Minibinder design against an OmpR family response regulator

The target was a DNA-binding OmpR family response regulator from Aurantimonadaceae, possibly a single domain of it.

Target sequence: MVNGKGLAGKKVLVVEDEFLVALDLETELEEYGADVTCVSTLSQAKGIAERGGFDAAVLDLNLHGEPSYPVADLLRDRSVPFLFHTGQGEKSDLMRRYPGVVVCNKPCDGQRLAANLRDVIERN

Starting minibinder sequence: SNPYAAEIDRVEALLEELESKGLIEYADFLEKLFERALNLPDISDERRRDKLRAIISAMEEILRNQ

Co-folded model of the target and the binder:
Amino acid sequence: MVNGKGLAGKKVLVVEDEFLVALDLETELEEYGADVTCVSTLSQAKGIAERGGFDAAVLDLNLHGEPSYPVADLLRDRSVPFLFHTGQGEKSDLMRRYPGVVVCNKPCDGQRLAANLRDVIERN
Amino acid sequence: SNPYAAEIDRVEALLEELESKGLIEYADFLEKLFERALNLPDISDERRRDKLRAIISAMEEILRNQ
């Protein structure tokens, strides 16, 4: 169970191309104490993921019409846990490509999102 | 007095406008987002006001594009 500060001291990367969705995710995770960085393009996400320092990431699959797989691959190679926050119909393909990955279908409430993030961080 | 009264008043007017144009799902989402930002603990007044104003600007943009 995630309490009001279940992500305290955790740095979370949010990769989301829709401004209002990104702002909502940022604000929801901040309620649980996370230090959140948001990026909106594949290029930005790759650059910031390469610099490191994140405890986990929340990835949308589609970034301006491009899949976020290159970011997911970078995070996997660096042992940074991540989950997908994405639309319906993509879960089985994502789980095939990233065995054991957590997929949170939109809409995903903040308590569930924060709990999933805590779980992937703890399993890492 | 509420230090965010101007932002609250503006959002309420924009929510009514969104609803009058039939954009109910946008209005519901934006109202919840605004309430979350307004009640977010442990952030500075400056950061909170920046979030509230970002939400307001996004609402104005949606309405401009209708």

All structures and effects on binding described here were computed with a model, not measured.

Round 1 applied L30G + L40Y to the starting binder. Leu30, in its second helix, had rested against target Leu20, and the loop residue Leu40 against target Thr27, Glu30 and Glu31. Predicted affinity was far lower, and the binder could not be placed reliably. Glycine removes a hydrophobic contact and tends to weaken a helix, while tyrosine adds bulk, so either could have been responsible.

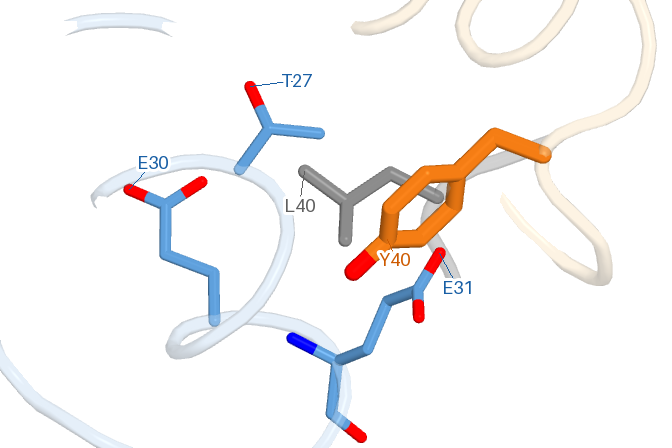
L40Y beside target Thr27, Glu30 and Glu31, with the old side chain gray, the new one orange and target residues blue. Dashes in these pictures mark polar contacts in a single prediction; the text follows the consensus of the predictions, so the two can differ.

Round 2 replaced the same two leucines with L30Q + L40R. Again predicted affinity fell far below that of the starting design, with no dependable bound structure. Arginine might seem suited to the nearby target glutamates, but the pair exchanged hydrophobic side chains for polar ones, which may have cost too much packing.

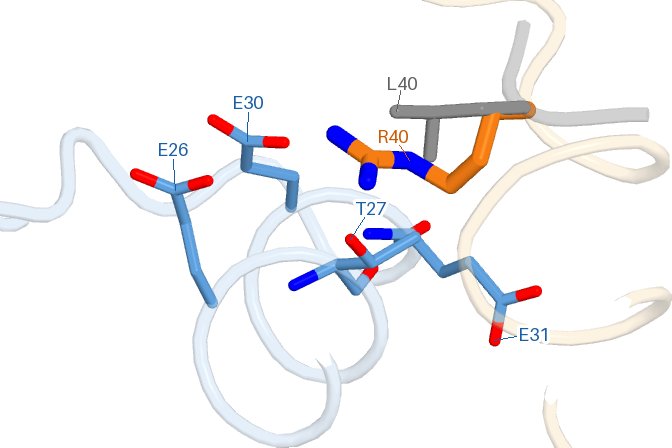
L40R laid onto the earlier design's pose, with target Glu26, Thr27, Glu30 and Glu31.

Round 3 tested I8T in the binder's first helix, where Ile8 had no lasting contact with the target. Predicted affinity was essentially unchanged. Thr8 also stayed clear of the target, which probably explains the tolerance.

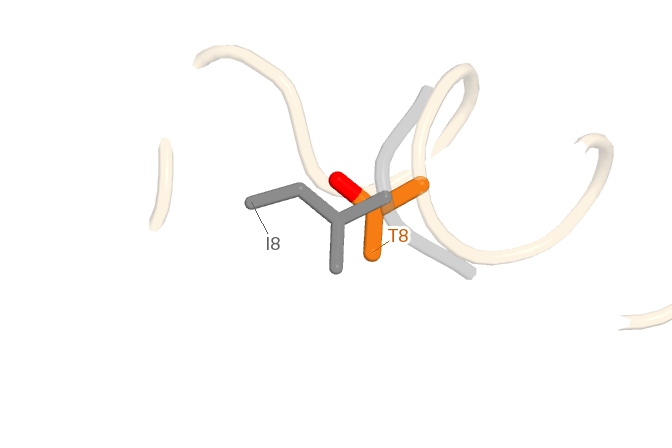
I8T, with no target residue close enough to draw.

In round 4, F29L replaced a second-helix ring that lay against target Leu20 and Asp24. The result was lower predicted affinity and an uncertain binding position. Leucine is also hydrophobic, but it may have been too small to cover the same surface.

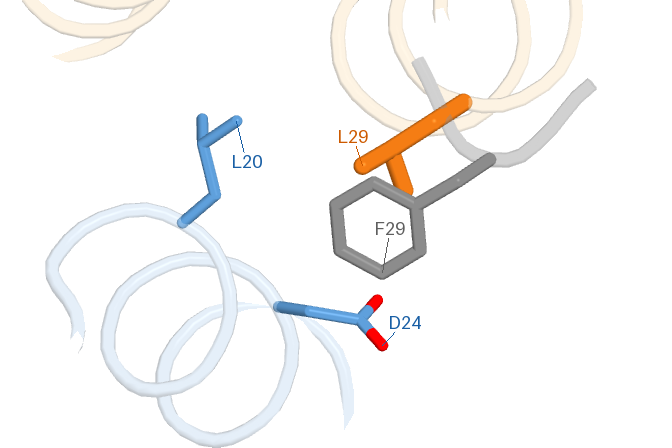
F29L with target Leu20 and Asp24.

Round 5 combined R36Y + I55F. Binder Arg36, in the second helix, had formed salt bridges with target Asp24, Glu28 and Glu31 and leaned on Thr27, while Ile55, in the third, touched target Leu23. Predicted affinity dropped sharply, and the model found no convincing complex. Lost charge pairing was a plausible cause, although crowding by Phe55 could also have contributed.

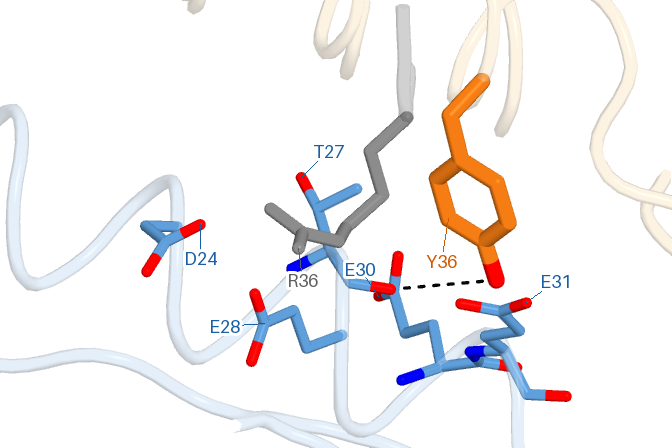
R36Y with target Asp24, Thr27, Glu28, Glu30 and Glu31.

Round 6 introduced E61R at a third-helix position that did not consistently touch the target. Predicted affinity was higher, and this variant became the current lead. Arg61 made no persistent contact in this model either, but other contacts shifted. Binder Tyr26 now met target Leu20, Ala58 met Phe19, and Leu33 moved from Asp24 to Thr27. Binder Arg36 stopped packing against Glu28, and Leu40 left Thr27. The charge reversal may have suited the acidic target surface, though no direct contact accounted for the gain.

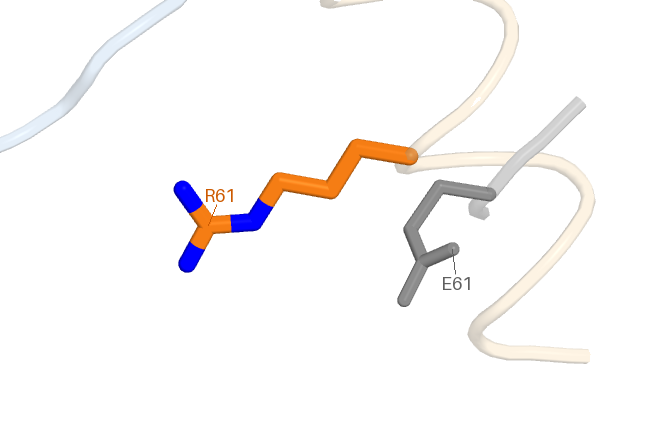
E61R, with no target residue within drawing range.

Round 7 made the replacement P41E in the binder loop, where Pro41 only grazed target Lys5. With higher predicted affinity, the variant took over as the current lead, keeping E61R. Glu41 formed a salt bridge with Lys5, and binder Arg47 gained one with target Asp35. Giving the lysine an oppositely charged partner probably helped secure this edge of the interface.

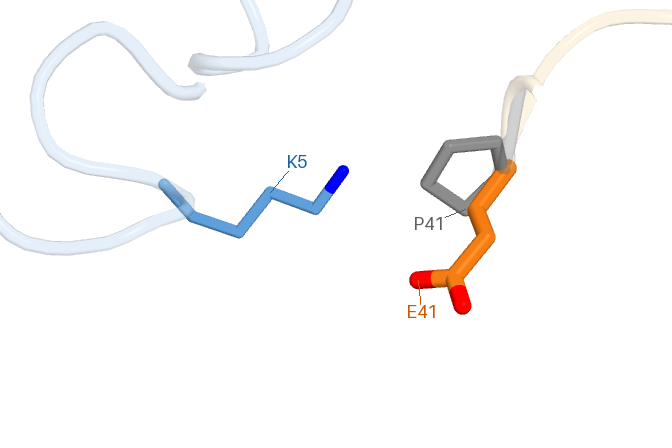
P41E with target Lys5.

Round 8 tried L15I in the first helix, at a residue with no regular target contact. Predicted affinity came out lower than for the current lead. Ile15 remained off the interface, while binder Leu30 gained contact with target Leu20 and the bridge from binder Arg47 to target Asp35 disappeared. The branched side chain may have disturbed the binder's own packing, an indirect effect at most.

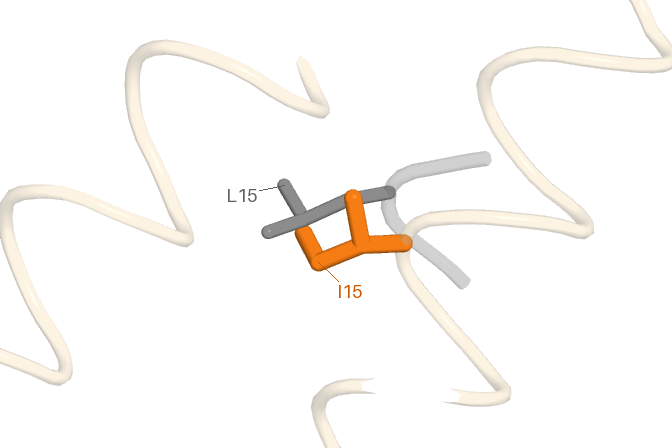
L15I, with no target residue near enough to show.

Round 9 paired R47G + A58V in the third helix. Arg47 had bridged to target Glu30 and Asp35 and hydrogen-bonded to the backbone of Val36, while Ala58 sat against target Phe19. Much lower predicted affinity followed, without a trustworthy bound arrangement. Glycine could make none of the arginine's side-chain interactions and valine may have crowded Phe19, but the effects could not be separated.

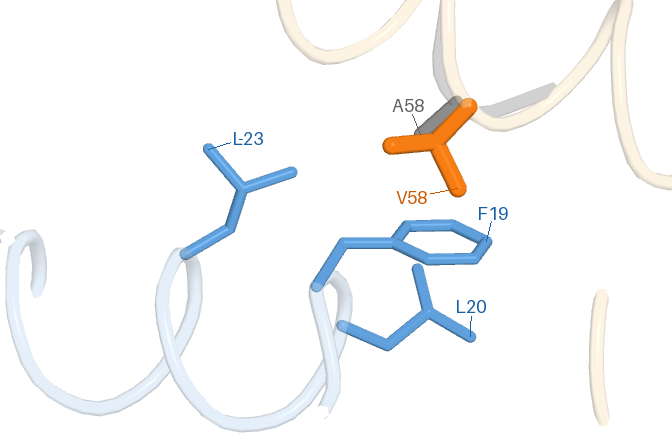
A58V laid onto the earlier design's pose, with target Phe19, Leu20 and Leu23.

In round 10, D9E lengthened a first-helix side chain that did not engage the target. Predicted affinity stayed about level, and the replacement was not kept. Glu9 preserved the charge and likewise found no target partner.

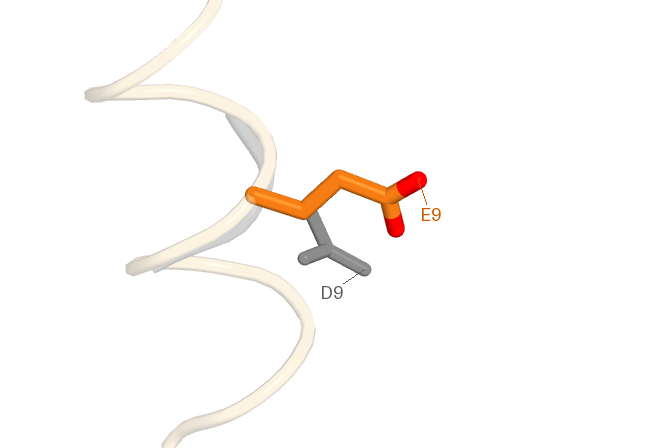
D9E, with no target residue close enough to draw.

Round 11 brought together V11I + L30F. Val11, in the first helix, lay off the interface, and Leu30 by then only brushed target Leu20. The pair gave higher predicted affinity and was carried forward in the current lead. Phe30 settled against Leu20, Ile11 stayed away from the target, and binder Ile62 lost its contact with Leu20. The larger ring probably reached that leucine better, although an internal contribution from Ile11 could not be excluded.

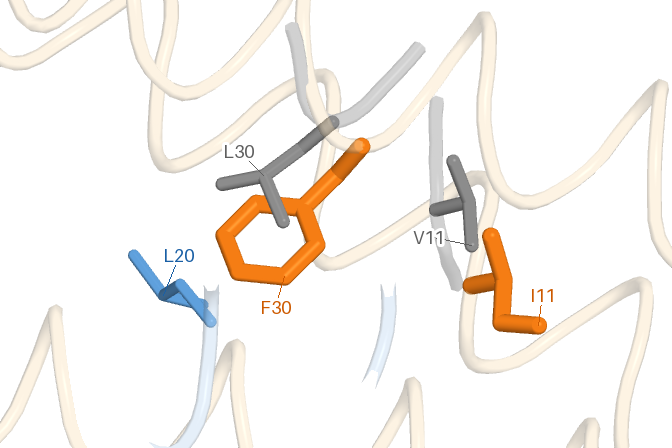
L30F and V11I, with target Leu20.

Round 12 tested Y4F near the binder's N terminus, where Tyr4 had no stable target contact. There was no appreciable change in predicted affinity, so the current lead stood. Phe4 made no lasting contact either, suggesting that the hydroxyl mattered little.

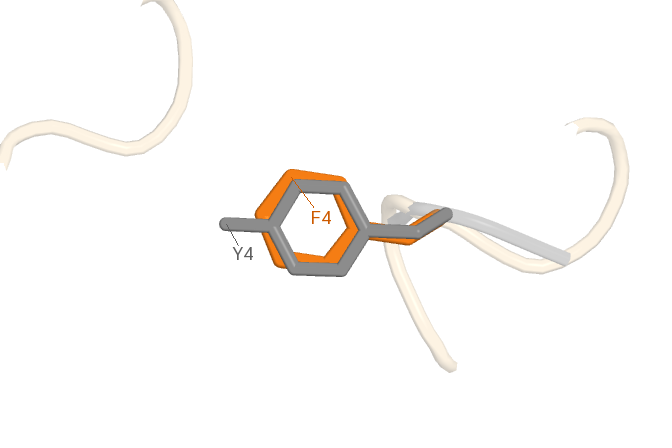
Y4F, with no target residue within drawing range.

Round 13 applied L33N + L40N. Leu33, in the second helix, had lain against target Leu23 and Thr27, and Leu40 against target Glu30 and Glu31. Predicted affinity was much lower, and the binder's placement became unreliable. Short, polar asparagines probably could not supply the same nonpolar surface, though neither replacement was tested alone.

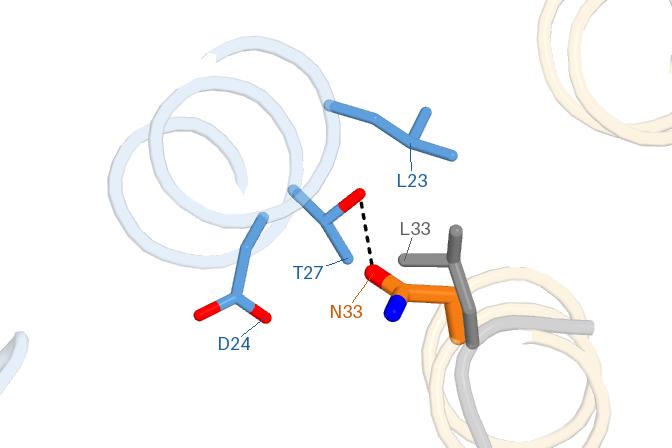
L33N with target Leu23, Asp24 and Thr27.

Round 14 made the single replacement A58W, at the binder alanine touching target Phe19. Predicted affinity fell steeply, and no well-defined complex emerged. Tryptophan can pair favorably with another ring, but there was probably too little room here.

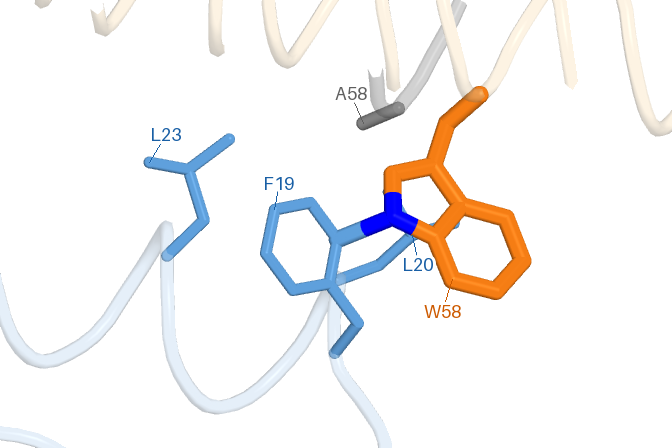
A58W with target Phe19, Leu20 and Leu23.

Round 15 changed the same alanine with A58E. This too left predicted affinity far lower and the bound position unresolved. Glutamate would bring both bulk and charge to a hydrophobic patch. Together with the tryptophan and valine variants, it suggested a tight site suited to a very small side chain.

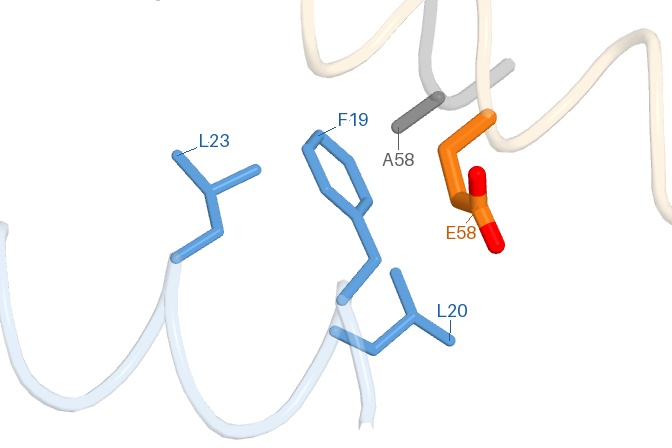
A58E with target Phe19, Leu20 and Leu23.

In round 16, R36F replaced the binder arginine that paired with target Asp24, Glu28 and Glu31 and rested against Thr27. Far lower predicted affinity resulted, with no credible docking. Because this replacement came alone, it supported the reading of round 5 that an uncharged ring cannot stand in for arginine among these carboxylates.

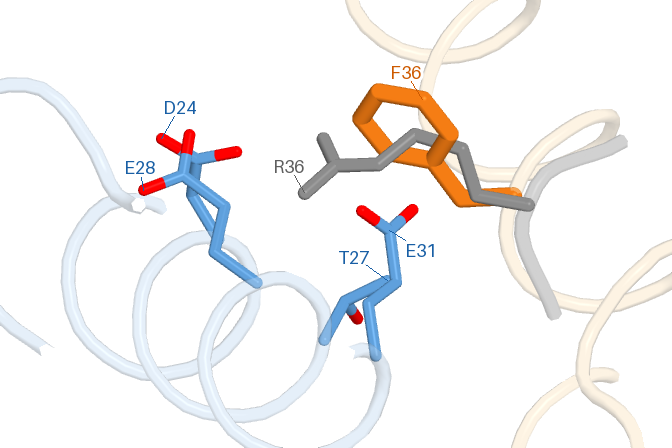
R36F with target Asp24, Thr27, Glu28 and Glu31.

Round 17 tried F30I, at the binder ring lying against target Leu20. Relative to the current lead, predicted affinity was far lower. Ile30 still touched Leu20, but the salt bridges from binder Glu41 to target Lys5 and from Arg47 to Asp35 were lost. Binder Leu33 shifted from target Thr27 to Asp24, Arg36 packed against Glu28, and Ala54 met Leu23. The smaller, branched side chain may have seated the binder differently, at the expense of distant charge pairs.

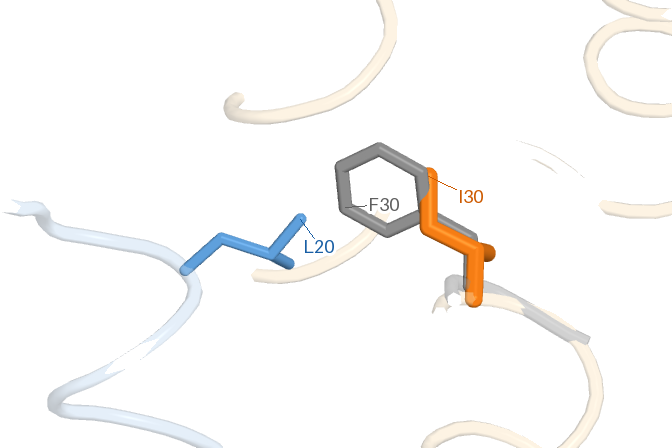
F30I with target Leu20, the old binder laid onto the new pose.

The best design was the one from round 11, carrying V11I + L30F + P41E + E61R. Its predicted affinity was far higher than that of the starting binder, and its interface was modelled with confidence.

Final sequence: SNPYAAEIDRIEALLEELESKGLIEYADFFEKLFERALNLEDISDERRRDKLRAIISAMERILRNQ

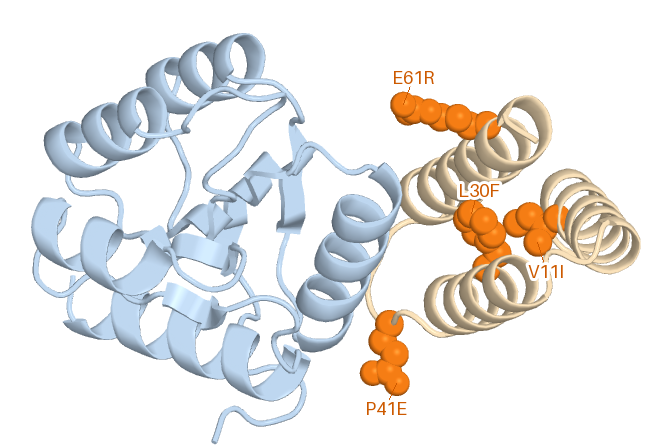
The whole final complex, with the target pale blue, the binder pale orange and side chains that differ from the start as orange spheres.

The predictions favored a binder that covered the target's hydrophobic patch and matched the charges beside it. In the final model, binder Tyr26, Phe29 and Phe30 gathered around target Leu20, and variants with smaller aliphatic side chains at 29 or 30 fared worse. Binder Ala58, Arg61 and Ile62 lay against target Phe19, with position 58 apparently needing to stay small. Binder Leu33 covered target Leu23 and Thr27, and Leu40 lay along Glu30 and Glu31. Both leucines seemed worth keeping, although they were only changed in pairs of replacements.

On the acidic surface, the predictions favored long, positive side chains: binder Arg36 for target Asp24, Glu28 and Glu31, Arg47 for Glu30 and Asp35, and the untested Lys51 for Glu26 and Glu30. Target Lys5 was better served by glutamate than proline at binder position 41, and arginine was preferred to glutamate at 61. The predictions argued against aromatic rings at 36, bulk or charge at 58, and polar replacements for the interface leucines, and showed that even a conservative change away from the interface, as at 15, could lower predicted affinity.